# Fitting a nanobody to a bacterial DUF5679 protein

A site built from helices, strands and loops poses a mixed chemical problem: a binder has to cover oily side chains without stranding the polar groups among them. The target here, a bacterial DUF5679 domain-containing protein, offers such a site to a nanobody. All structures and outcomes below are computational predictions, with no experimental measurements behind them.

Target sequence: MPIQPDNPFTPQAAKRWIKIPQWAQEKILANVFCGKCLGSVPIILEKAEMRDRDLILMGTCNNCGKKICRVVEPE

Starting nanobody: QVQLQESGGGLVQPGGSLRLSCAASGDISSIFRMGWYRQSPGKQRELVATILGSGYTQHVYSVKGRFTISRENAKNAWYLQMNSLKPEDTGVYYCHALFYTGSGSWGQGTQVTVSS

In silico complex, binder last:
């Protein structure tokens, strides 16, 4: 029986993420700080999880490929 | 339940092109995001491109400008157009559905081999 990878998003993170309006989702994904680029860049979202009430979005810089993340606080 | 079937893989020379397809059966209205992943020999499965229900797309740095994810609403199908293929693009390509429930579904994979 082949082993399939786990879902990249936790259920709680996915539920939190999809409640955010799509226009806000797009702004959040387009504006993540990249320490290598030294500025705001789009993130390619790879994983998402909850830390307490915060949504943690993790992925790579769309411009340079460095691993980056963004914390999305409640409301 | 959603079942996913990839197709379109094959053997191609460097610089060539392939179009991968992912056909979904079942209730696709539950899909929050479709993605393409790949797994090269000896490596972990990695994200290549994503498309949200809104049509918003992204591609990882190593394939940007060469690969394009898209959706054909009439066929409940998603595509990965792969141009200017390189040997490092070799691997098994999987489509992945992320549902609004937070769960996901994987296809069985299609082999892409880029070799002289």

Numbering is sequential along each chain and follows no antibody scheme. Residues belong to the nanobody unless marked as the target's. Each step makes its swaps in the parent sequence, the best design so far.

## Step 1. R33V

Problem: What does R33V do in CDR1?

Solution: Computed binding goes down, and R33 stays. The arginine hydrogen-bonds to the backbone of target L45. Valine's short hydrocarbon side chain cannot supply that bond, which may be why the variant has no reliable placement.

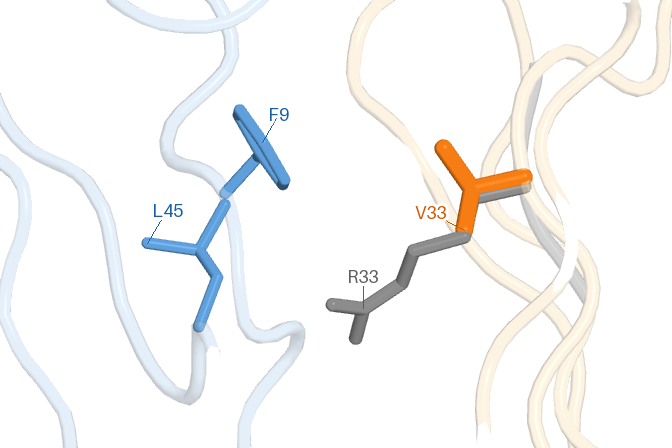
R33V beside target F9 and L45, with the old side chain gray, the new one orange and target residues blue. These views use one predicted model apiece and draw its polar contacts as dashes; the text goes by what most predictions agree on, which may be fewer bonds.

## Step 2. Q58L and Y100V

Problem: How do Q58L in CDR2 and Y100V in CDR3 fare together?

Solution: The pair sends computed binding down and is dropped. Q58 hydrogen-bonds to the backbone of target I43 and rests against target I44, while Y100 only grazes target I18. Leucine lacks the bonding amide, a plausible cost, but the new pose is uncertain and either swap could be responsible.

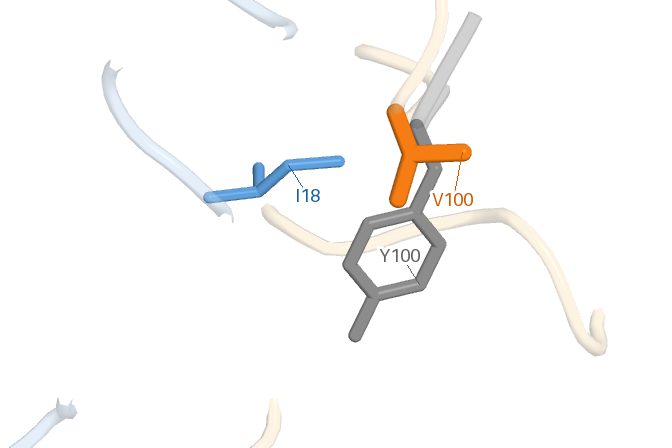
Y100V near target I18, with the variant laid onto the parent's pose.

## Step 3. Q58W

Problem: What if Q58W puts a large aromatic ring in CDR2?

Solution: Computed binding goes down, so Q58 remains. Tryptophan could in principle cover target I44, but probably cannot reproduce glutamine's bond to the backbone of target I43. No convincing bound arrangement emerges.

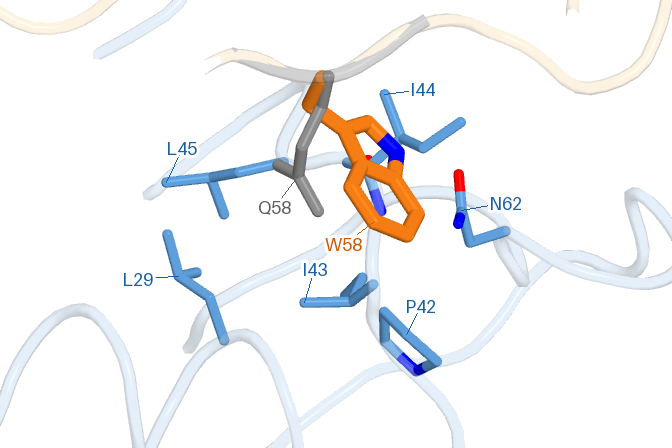
Q58W overlaid on the parent's pose, near target I43, I44 and L45.

## Step 4. F32L and Y100K

Problem: What comes of pairing F32L in CDR1 with Y100K in CDR3?

Solution: Computed binding drops, and neither swap is kept. The F32 ring that lies against target W17 disappears, and a charge arrives where Y100 brushes oily target I18. Either could hurt, though the variant's contacts cannot be assigned reliably.

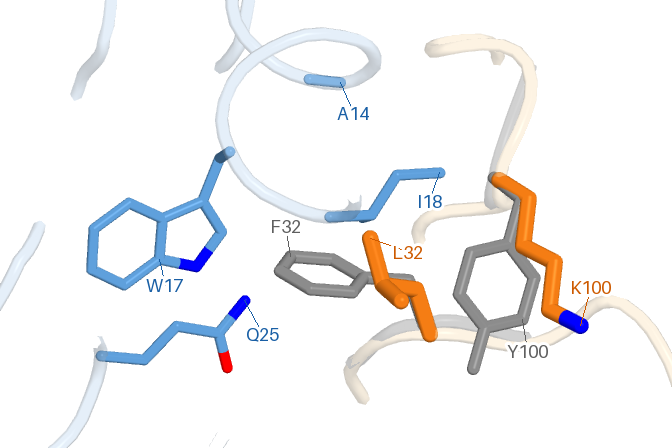
F32L and Y100K overlaid on the parent's pose, with target A14, W17, I18 and Q25.

## Step 5. F32H

Problem: How does F32H, giving CDR1 a smaller, polar ring, affect the design?

Solution: Computed binding goes up sharply, and this becomes the parent sequence. Where phenylalanine leans on target W17, histidine sits against target I18 and hydrogen-bonds to target Q25. Elsewhere, new hydrogen bonds join S54 to target E26, Q58 to the backbone of target L45, and K64 to target N62. A ring able both to pack and to bond seems to suit this partly polar helical surface.

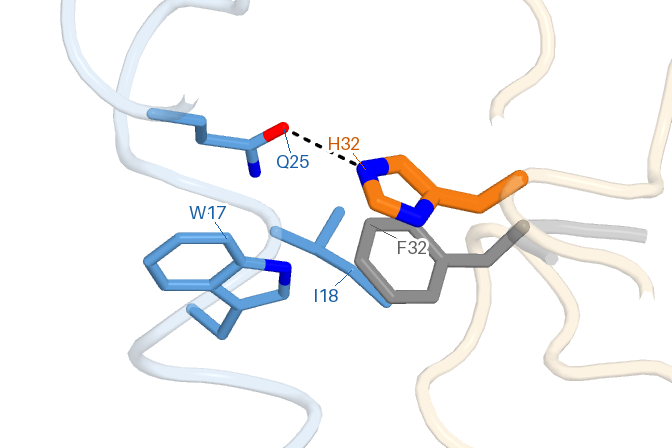
F32H with target W17, I18 and Q25.

## Step 6. H32L and G104A

Problem: What follows from H32L in CDR1 with G104A in CDR3?

Solution: Computed binding goes far down, and the parent sequence stands. Leucine touches target W17, Q25, E26 and L29 but cannot keep histidine's hydrogen bond. Position 104 skims target N7 before and after. The nanobody shifts, gaining contacts through L47 and Y100 while R33, Y37 and R45 lose theirs with target F9, P8 and Q4, respectively. The gains apparently fail to repay the losses.

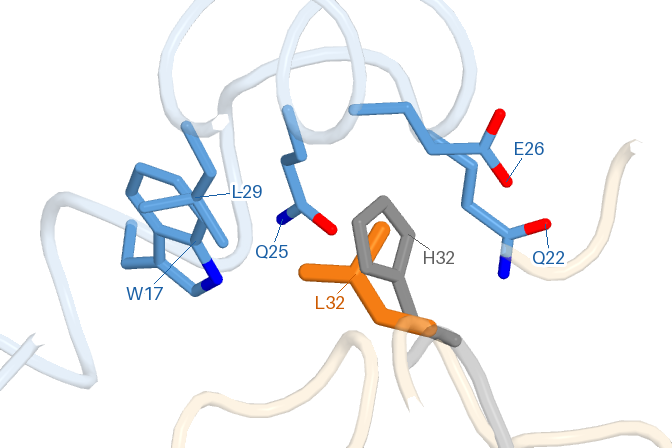
H32L among target W17, Q25, E26 and L29, with the old binder laid onto the new pose.

## Step 7. H96Y and L98A

Problem: What happens when H96Y enlarges one CDR3 side chain and L98A trims another?

Solution: A large fall in computed binding rules out the pair. H96 hydrogen-bonds to target N7 and meets target P8, while L98 covers target F9 and I18. Tyrosine may crowd the loop and alanine may leave a hollow, but no dependable pose is available to check either idea.

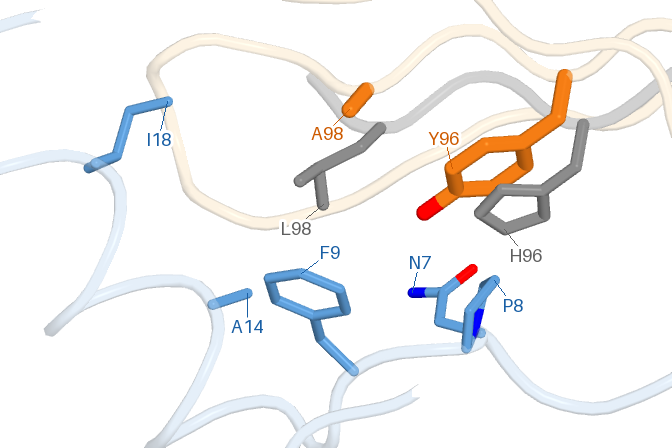
H96Y and L98A with target N7, P8, F9, A14 and I18.

## Step 8. G102S

Problem: What is the effect of adding a small polar side chain to CDR3 with G102S?

Solution: Computed binding goes down steeply, so glycine stays. G102 lies just within reach of target P11, A14, K15 and I18. Serine might bury an unpartnered hydroxyl among their carbon atoms, although the variant's placement is unresolved.

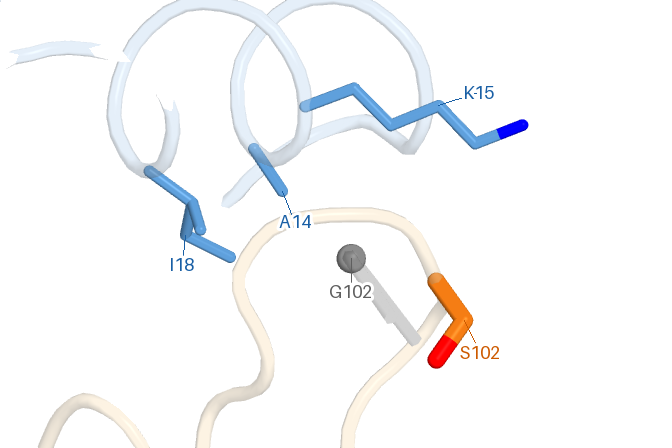
G102S overlaid on the parent's pose, near target A14, K15 and I18.

## Step 9. Q58Y

Problem: How does CDR2 respond to Q58Y?

Solution: Computed binding goes down by a wide margin, and the swap is discarded. Q58 now bonds to the backbones of both target I43 and L45 while lying against target I44. The tyrosine variant finds no trustworthy pose. As with leucine and tryptophan, the likely problem is the missing amide, which can both donate and accept hydrogen bonds along a strand.

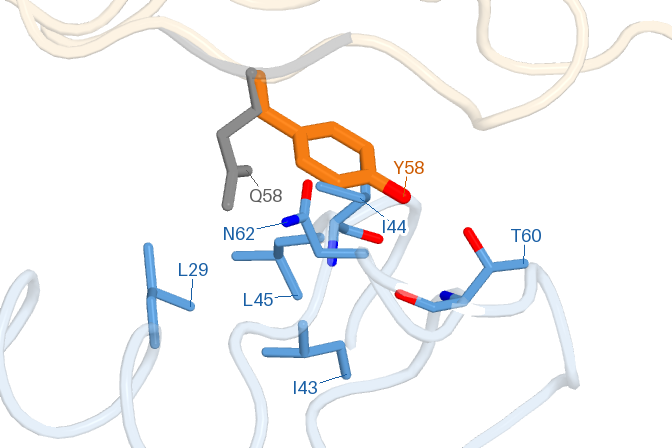
Q58Y overlaid on the parent's pose, beside target I43, I44 and L45.

## Step 10. R33V and Y100I

Problem: Where do R33V in CDR1 and Y100I in CDR3 lead?

Solution: They take computed binding far down and are set aside. V33 makes no lasting contact, giving up arginine's packing against target F9 and its bond to the backbone of target L45. I100 merely brushes target I18, whereas Y100 hydrogen-bonds to target Q22. New contacts from V60 to target I44 and H96 to target N7 seem too little to compensate.

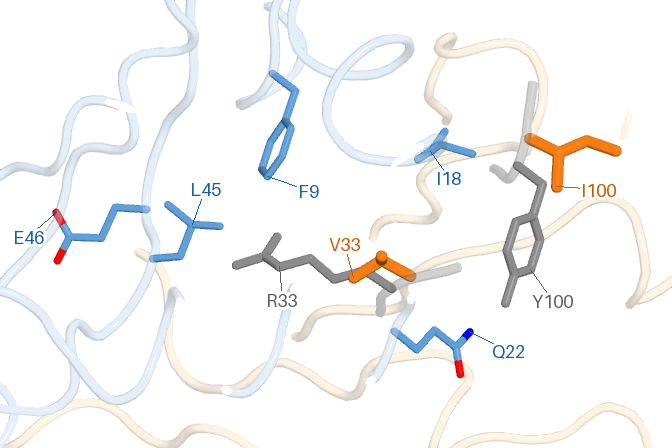
R33V and Y100I with target F9, I18, Q22, L45 and E46.

## Step 11. S54P and Y100F

Problem: What do S54P in CDR2 and Y100F in CDR3 do together?

Solution: Computed binding falls a long way, leaving the parent sequence unchanged. Each swap removes a hydroxyl from a hydrogen-bonding residue: S54 pairs with target E26, and Y100 with target Q22. Proline also restricts the backbone. The resulting pose is doubtful, and the effects cannot be separated.

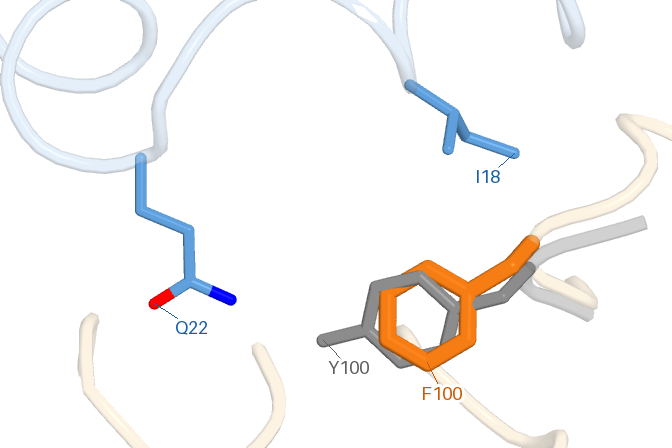
Y100F overlaid on the parent's pose, near target I18 and Q22.

## Step 12. G53S

Problem: What changes when G53S adds a hydroxyl to CDR2?

Solution: Computed binding goes up, and S53 joins the parent sequence. Glycine has no stable partner here, whereas serine hydrogen-bonds to target Q22, which probably explains the gain. H32 loses its bond to target Q25, so that particular pairing appears dispensable.

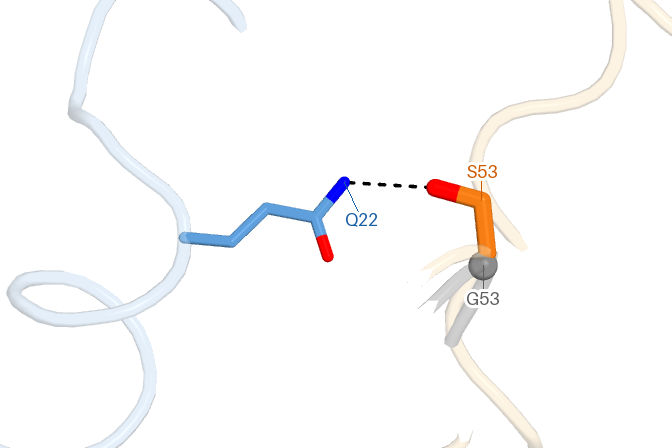
G53S with target Q22.

## Step 13. S54M

Problem: How does the longer side chain of S54M fare in CDR2?

Solution: It drives computed binding far down, so S54 is retained. In the parent sequence, this serine hydrogen-bonds to target Q22. Methionine adds bulk without a hydroxyl and, like the variant containing proline, yields no reliable pose. The position seems to prefer a small polar residue.

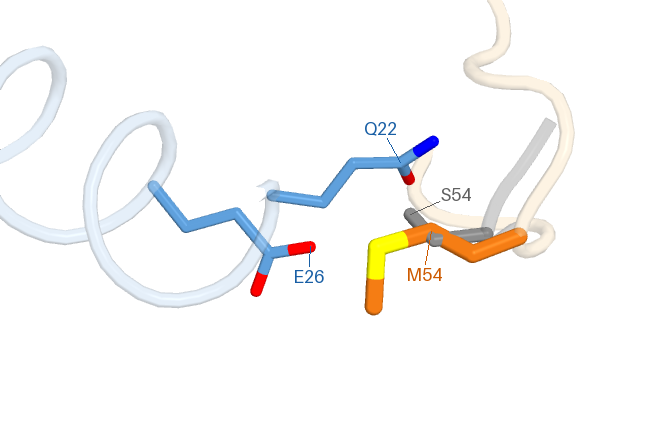
S54M overlaid on the parent's pose, with target Q22 and E26.

## Step 14. R33I

Problem: What results from R33I in CDR1?

Solution: Computed binding goes down heavily, and arginine stays. R33 both lies against target F9 and bonds to the backbone of target L45. Isoleucine, like valine, lacks the reach and polar tip, which plausibly accounts for the absence of a well-defined complex.

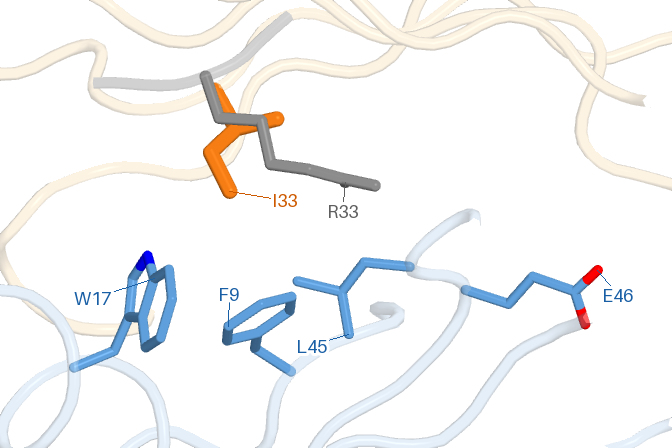
R33I with target F9, W17, L45 and E46.

## Step 15. Y100F and G102V

Problem: What happens with Y100F and G102V, both in CDR3?

Solution: Computed binding goes up, and both enter the parent sequence. Position 100, no longer hydrogen-bonded, grazes target I18 and Q22 with either ring. V102 turns glycine's glancing approach into packing against target P11, A14 and K15. V60 also gains contact with target I44, and L98 with target A14. Given the serine result at 102, a nonpolar fit there is a plausible explanation, but neither swap is tested alone.

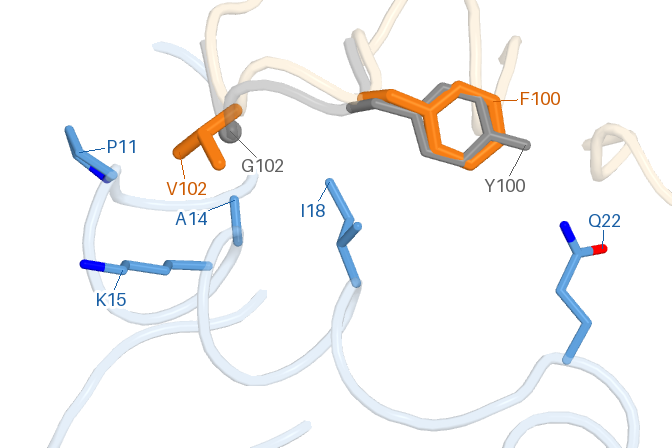
G102V and Y100F with target P11, A14, K15, I18 and Q22.

## Step 16. Y56F

Problem: What does removing a CDR2 hydroxyl with Y56F do?

Solution: Computed binding holds about level, and the parent sequence keeps Y56. Both rings rest against target E26, suggesting that the hydroxyl contributes little.

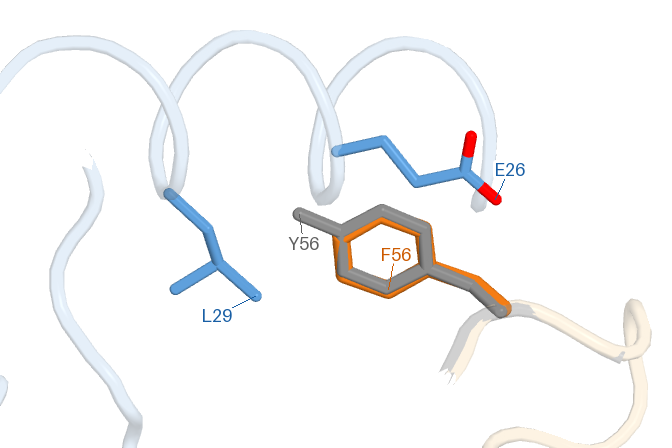
Y56F with target E26 and L29.

## Step 17. H32L and Y56L

Problem: How do H32L in CDR1 and Y56L in CDR2 affect the design?

Solution: Computed binding goes down sharply, and neither is adopted. H32 bonds to target W17 and nestles against target I18 and Q22, while L32 meets target L29 instead. Position 56 moves from target E26 to target P42. In the shifted pose, L52, S53 and T57 gain contacts, but R33 leaves target F9, and Y37 loses target P8 and its bond to the backbone of target E46. The resemblance to step 6 points toward H32L without isolating it.

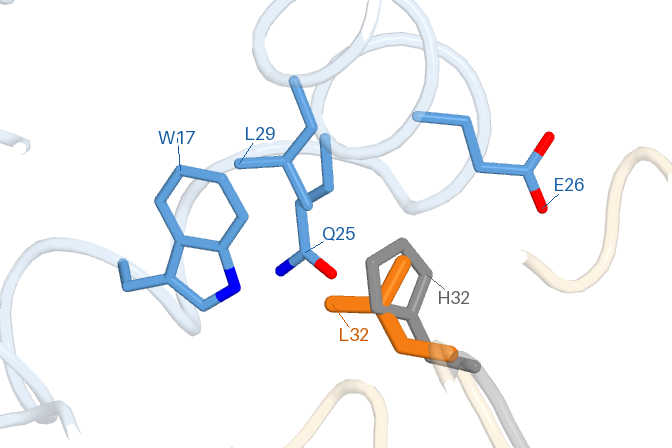
H32L near target W17, Q25, E26 and L29, with the old binder laid onto the new pose.

## What this target wants from a binder

The best design carries F32H, G53S, Y100F and G102V. Its computed binding is far above that of the start, and its interface is predicted with confidence.

Final sequence: QVQLQESGGGLVQPGGSLRLSCAASGDISSIHRMGWYRQSPGKQRELVATILSSGYTQHVYSVKGRFTISRENAKNAWYLQMNSLKPEDTGVYYCHALFFTVSGSWGQGTQVTVSS

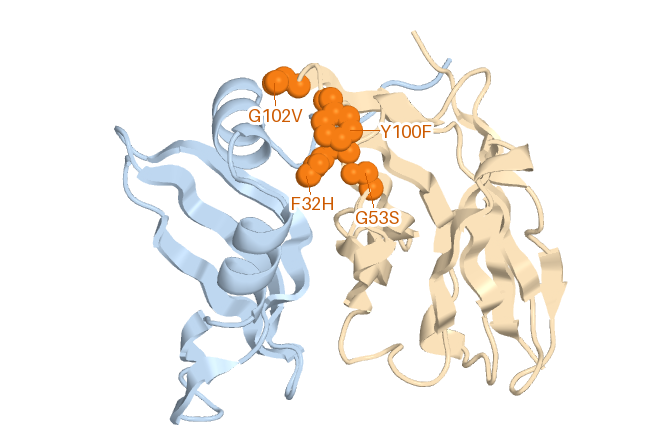
The whole final complex, with the target pale blue, the binder pale orange and side chains that differ from the start as orange spheres.

Along the target strand, the predictions favor side chains that bond to backbone: arginine at 33 for target L45, and glutamine at 58 for target I43 and L45. Against the helices, they favor a polar ring at 32 and serines at 53 and 54 near target Q22 and E26. Nonpolar L98 and V102 cover the patch around target F9, P11 and A14, and either tyrosine or phenylalanine serves at 56.

H96, with framework Y37, R45 and W106, holds the target loop from Q4 to P8. L47 and V60 cover target I44, while Y61 and K64 meet target N62 to G65. These framework roles rest on modelled contacts alone.

The predictions argue against hydrophobic replacements at 33, 54 and 58, and against serine at 102. Leucine at 32 and the H96Y and L98A combination also fare poorly, though the evidence there comes only from paired swaps.